Student: Which surface of the target does this binder cover?

Tutor: It covers a mostly helical face of the VapC45 PIN like domain-containing protein from Frankiaceae, where nonpolar side chains lie among charged ones. The binder, a 78-residue minibinder, rests its second and third helices on that face. All the structures and binding effects we discuss are computed estimates, which only experiments could confirm.

Student: The target sequence is: MNAAADLQARFFVNENTLPLGKALAAVRTDVIHPGHRRCPITLGTKDVRWLPYVGEEGLLLITRDNMIRCRAVEKQIFLASEVKGLFLTKSGSMSRWDMLRMVVQHWGKIEPLVEEKGPFFYSLTQAGVRKLTLPVPQDLRGQEDES

The starting binder, our first working design, is: QKEFFKSKKEYEKLIKEFEKEVKEIVKKKEKKNPGNEEAKKIIKITARVIIKIIERIKLTLKDLEELMKKFKEIFKDD

Would you expect I42Q to help this binder engage the target?

Tutor: No, it is predicted to hinder engagement, so the working design stays as it is. In the binder's second helix, I42 rests against the target's P40 and R49. Glutamine instead makes hydrogen bonds to the P40 backbone and to R49. Polar groups must shed water to pair up, and these bonds may not repay that cost and the lost packing in this design.

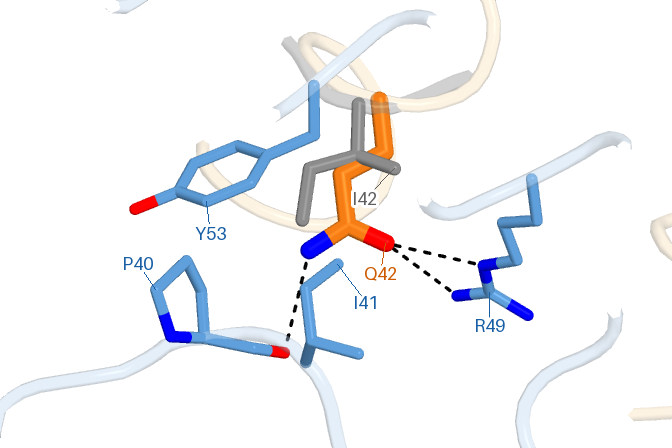
I42Q near target P40 and R49, with the old side chain gray, the new one orange and target residues blue. Here and below, any dashes link polar atoms that lie close in one sampled model; the discussion ignores those that don't recur across predictions.

Student: Predict the outcome of I57G on complex formation with the target.

Tutor: Complex formation is predicted to be favoured, and this candidate becomes the working design. I57, in the loop between the binder's second and third helices, touches target Q76. Glycine has no lasting contact, but binder K58 now meets Q76, while binder R56 and V49 reach target A80 and I77. The third helix loses some contacts with target V73 and E74. Glycine's backbone freedom may let the loop settle more comfortably.

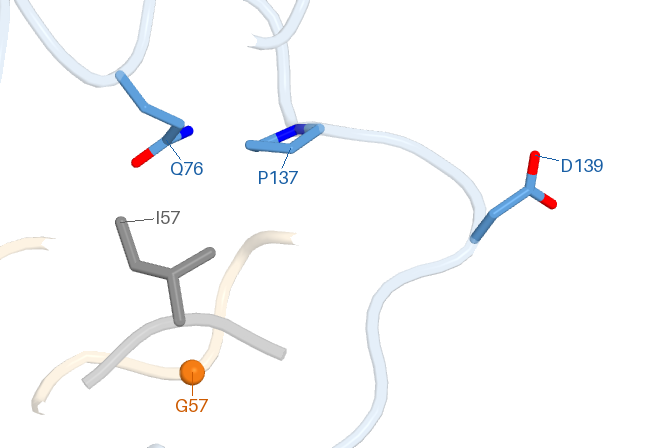
I57G with target Q76, P137 and D139.

Student: Where does the D63Q candidate land relative to the working design?

Tutor: On par in the predictions, so D63 stays. This third-helix position lies against target V73 as either aspartate or glutamine. Nearby contacts are traded, with binder L67 leaving target V48 for V73, but the negative charge at position 63 appears to matter little.

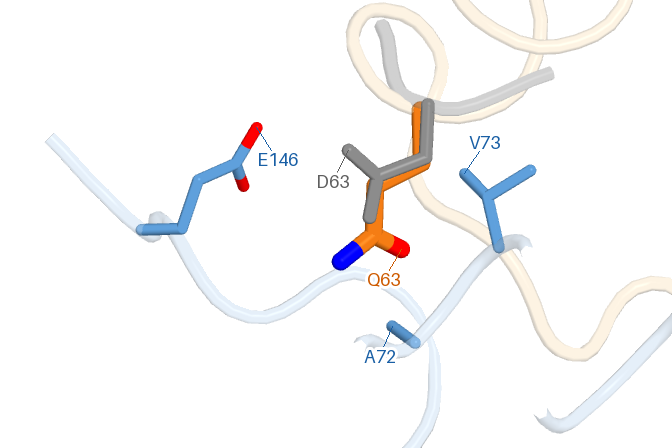
D63Q beside target A72 and V73.

Student: I'd welcome your opinion on whether K58V pushes the affinity of the binder up or down.

Tutor: Neither direction, the predictions suggest, and K58 is retained. The loop lysine touches target Q76, and valine keeps that contact while adding target P137. Binder G57 also gains a backbone hydrogen bond to target L140, but some packing against target V48, P52 and I77 is lost. The gains and losses may simply cancel.

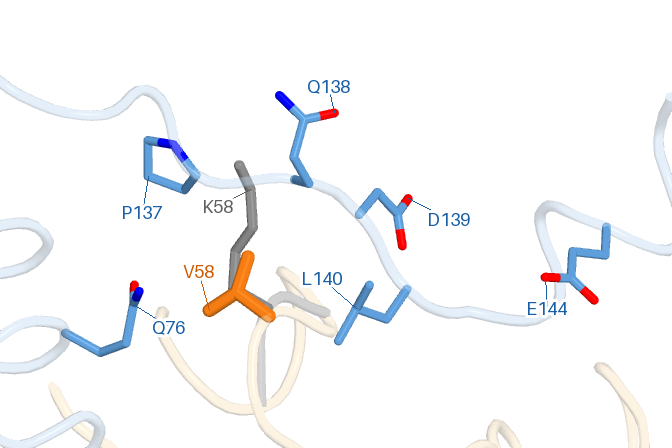
K58V with target Q76, P137 and L140.

Student: Should L59M help the binder engage?

Tutor: No, it is expected to hinder engagement, and leucine stays. From the binder's loop, L59 nestles against target A72, V73 and Q76. Methionine keeps the last two but loses A72, and neighbouring binder K58 lets go of Q76. Both side chains are nonpolar, so the difference probably lies in shape, with branched leucine fitting better than flexible methionine.

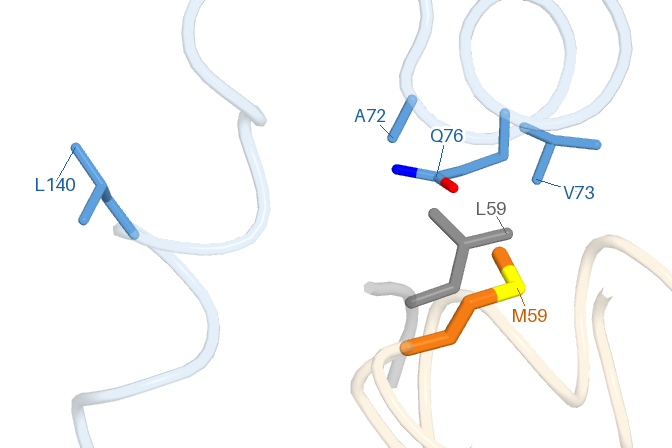
L59M beside target A72, V73 and Q76.

Student: What do you predict for complex formation with G57A?

Tutor: It is predicted to be disfavoured, so the working design keeps glycine. Alanine only grazes target Q76 and D139, and the binder shifts on the target. The contacts that binder V49, R56 and K58 gained with glycine disappear. Since both alanine and isoleucine fare worse, this loop may need a backbone conformation that even a methyl group makes costly.

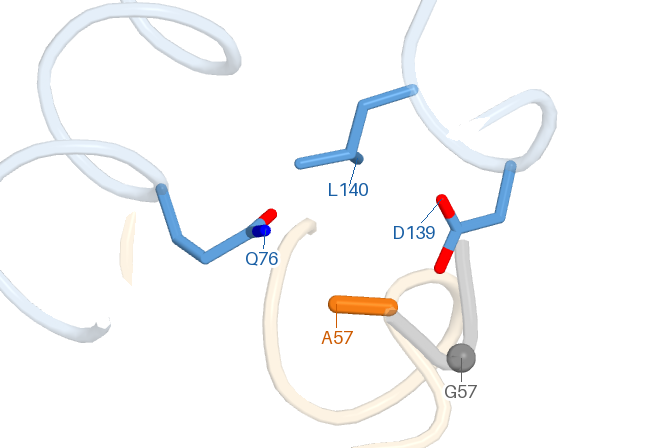
G57A with target Q76, D139 and L140.

Student: Where does L59V stand against the working design?

Tutor: Far below it in predicted binding, so it is set aside. The shorter valine reaches only target Q76, giving up leucine's contacts with A72 and V73. Binder R56, K58 and D63 lose contacts too. Taken with methionine, this suggests that the loop position needs both leucine's reach and its shape.

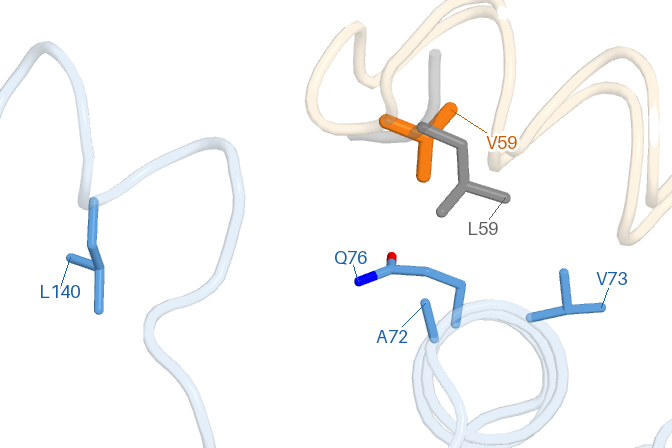
L59V beside target A72, V73 and Q76.

Student: Does I53S push affinity up or down?

Tutor: Down, by a large predicted margin, and I53 remains. This second-helix isoleucine sits against target Q76, I77 and A80, all of which serine hardly reaches. A small polar side chain probably leaves this largely nonpolar patch poorly covered, and serine is also less supportive of a helix.

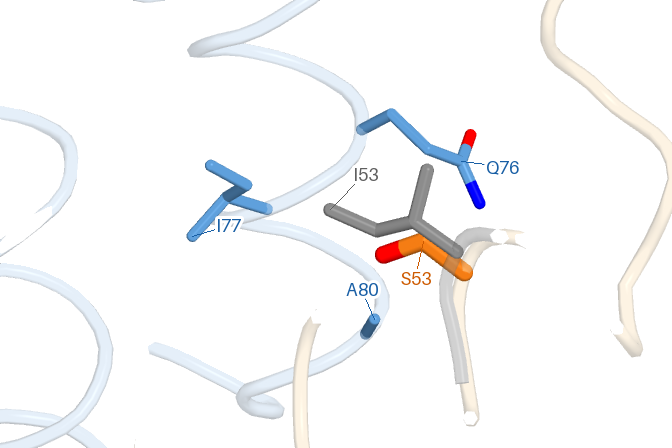
I53S facing target Q76, I77 and A80.

Student: Would you expect L67F to help engagement?

Tutor: No, it is predicted to hinder it severely, so leucine is kept. In the binder's third helix, L67 touches target V48 and I77, whereas phenylalanine lies against V73, Q76 and I77. Meanwhile binder R56, K58 and D63 lose their contacts. The rigid ring may be too bulky here, disturbing the way the neighbouring loop sits.

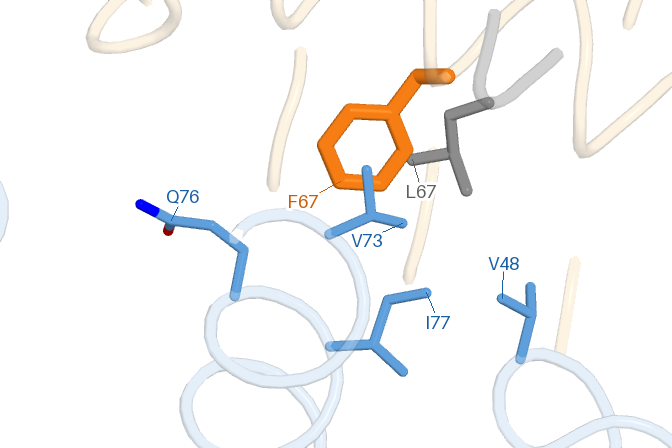
L67F among target V48, V73, Q76 and I77.

Student: Predict how R56E affects complex formation.

Tutor: It is predicted to leave complex formation about the same, and R56 stays. At the end of the binder's second helix, arginine leans on target A80, while glutamate just brushes target Q76. Other contacts hold. With even a charge reversal tolerated, this position seems to contribute little.

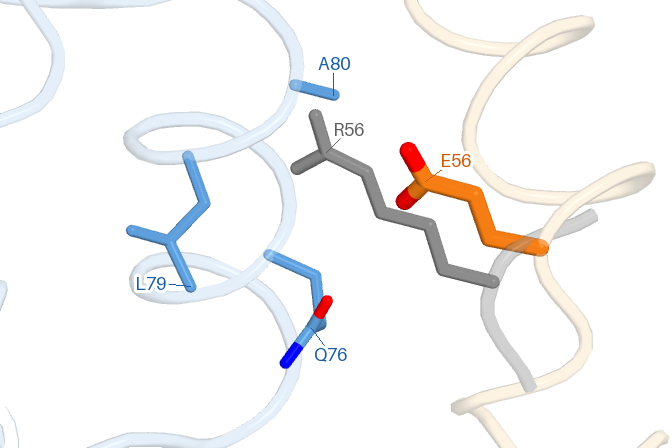
R56E near target Q76, L79 and A80.

Student: Where does the I74A candidate land?

Tutor: Above the working design in predicted binding, so it takes over, carrying I57G along. In the third helix, I74 presses on target K46, V48 and R49. Alanine keeps the K46 contact, and its backbone forms a hydrogen bond with R49. Binder E66 and L67 regain target V73, although L67 leaves V48, and binder K70 recovers its salt bridge to target E74. A smaller side chain that favours helices may let this one seat better.

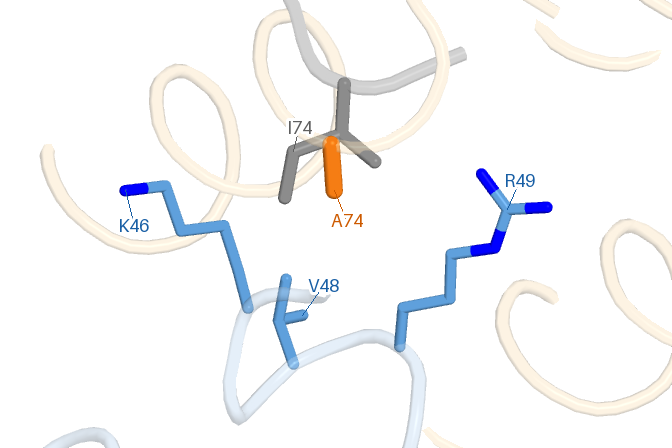
I74A beside target K46, V48 and R49.

Student: What is your opinion of I42Q on this working design: affinity up or down?

Tutor: Up, according to the predictions, and it joins the working design. Here binder I42 touches only target P40. Glutamine again makes hydrogen bonds to the P40 backbone and to target R49, and binder A74 gains packing against R49.

The same bonds came with a worse outcome in the starting binder, where isoleucine also had an R49 contact to give up. The exchange may cost less now. I74A is a plausible reason, since it also meets R49, but I57G is present too and no candidate separates their influence.

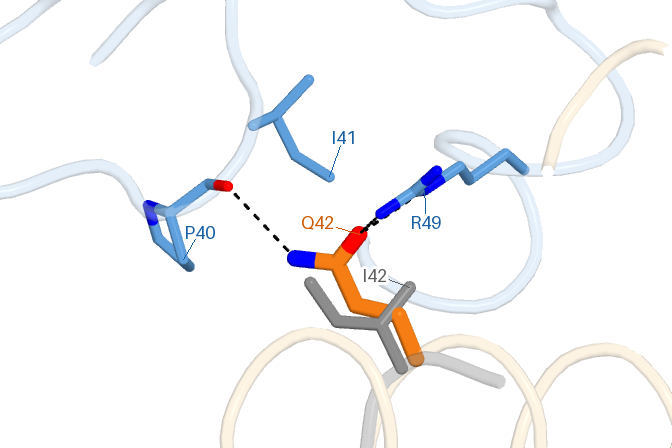
I42Q with target P40, I41 and R49.

Student: Would D63Q help the binder engage in this setting?

Tutor: No, predicted engagement seems unaffected, and D63 stays. Aspartate now only skims target A72 and V73, while glutamine makes fuller contact with V73. That extra touch from a polar side chain apparently adds little.

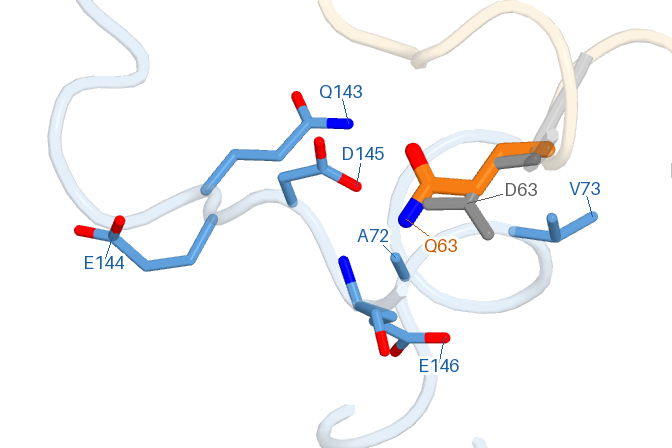
D63Q with target A72, V73 and Q143 through E146.

Student: What is your prediction for complex formation with I53V?

Tutor: It is expected to be essentially unchanged, so isoleucine remains. Valine holds on to target Q76 and I77 but loses A80, and binder T46 loses target V48. Set beside the serine result, this suggests that a branched nonpolar side chain matters more here than isoleucine's full length.

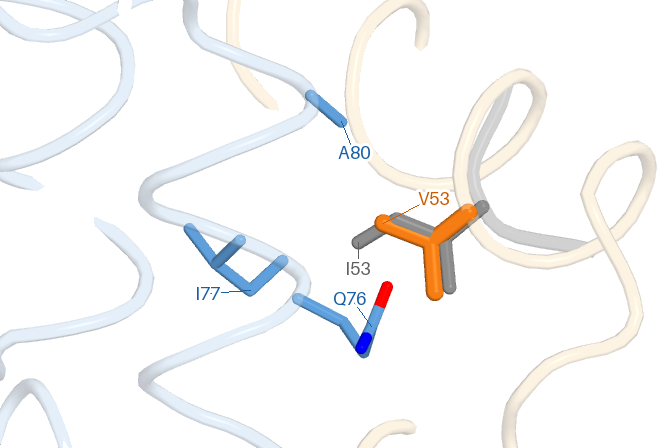
I53V facing target Q76, I77 and A80.

Student: How does I51L compare with the working design?

Tutor: It is level with it in predicted binding and is not carried forward. Although position 51 belongs to the binder's second helix, neither side chain makes a lasting contact with the target, which fits so little effect from a conservative swap.

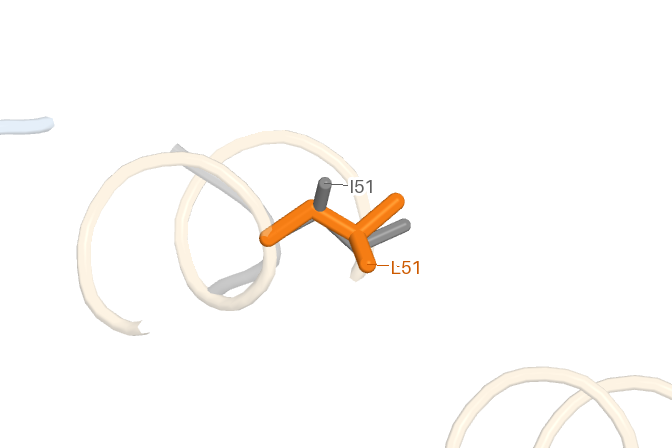
I51L, with no target residue close enough to be drawn.

Student: Which way would you say T46I moves affinity?

Tutor: Down, as modelled, so threonine stays. In the second helix, T46 fits against target V48 and P52. Isoleucine keeps P52 but trades V48 for R49, and binder Q42 loses its hydrogen bond to the target's P40 backbone. The larger side chain may crowd the polar arrangement one helical turn away.

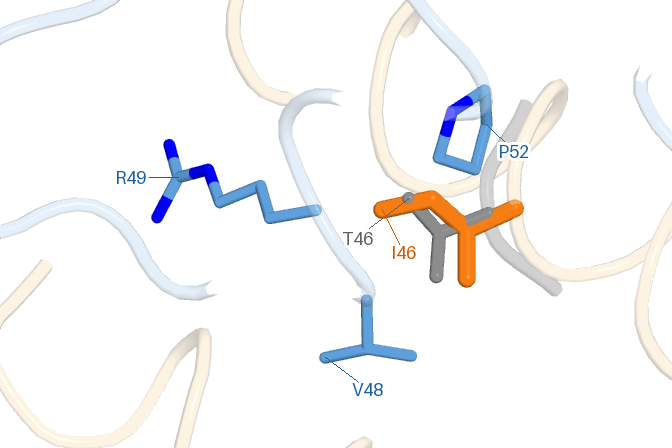
T46I beside target V48, R49 and P52.

Student: Would you expect T60D to help the binder engage?

Tutor: No, engagement looks unaffected in the predictions, and T60 is retained. Neither threonine nor aspartate keeps in touch with the target from this loop position, so the added charge seems to have no partner there.

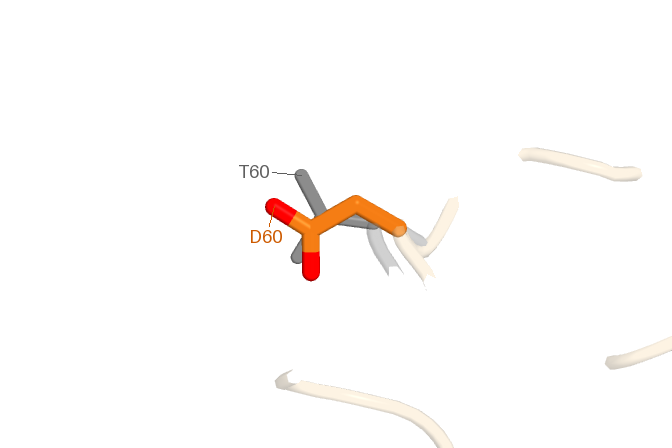
T60D, with no target residue near enough to appear.

Student: Which design comes out best overall?

Tutor: The one carrying I42Q, I57G and I74A. It is predicted to bind far better than the starting binder, and its interface is modelled with confidence. Its sequence is: QKEFFKSKKEYEKLIKEFEKEVKEIVKKKEKKNPGNEEAKKQIKITARVIIKIIERGKLTLKDLEELMKKFKEAFKDD

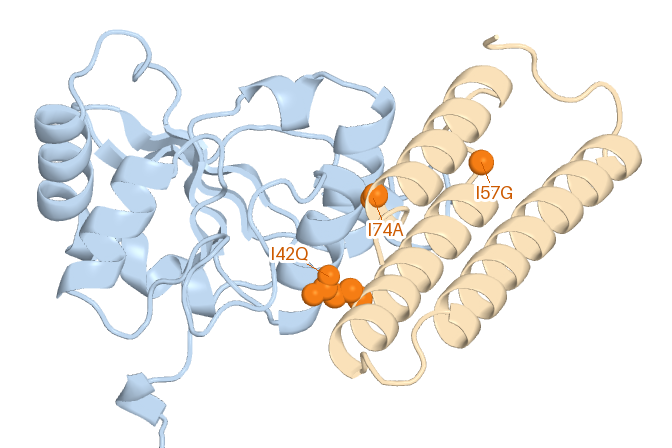
The whole final complex, with the target pale blue, the binder pale orange and side chains that differ from the start as orange spheres.

Student: So what does this target want from a binder?

Tutor: The predictions favour a nonpolar centre with polar partners around it. Binder I45, V49 and I53 cover the stretch from target P52 to I77 and A80, with leucines at binder positions 59 and 67 alongside. Around them, binder K41, R48, K52, K70 and D78 form salt bridges with target E57, E56, E82, E74 and R49, respectively, though no candidate changes those binder residues, or I45 and V49.

Within the binder, the predictions favour isoleucine or valine at 53, glycine at 57, a small alanine at 74 and threonine at 46. Glutamine at 42 is favoured with G57 and A74 in place, but not in the starting design. Positions 51, 56, 58, 60 and 63 accept the changes tried without benefit. For predicted binding, the things to avoid are a small polar residue at 53, a side chain at 57, a shorter or more flexible replacement for L59, and extra bulk at 46 or 67.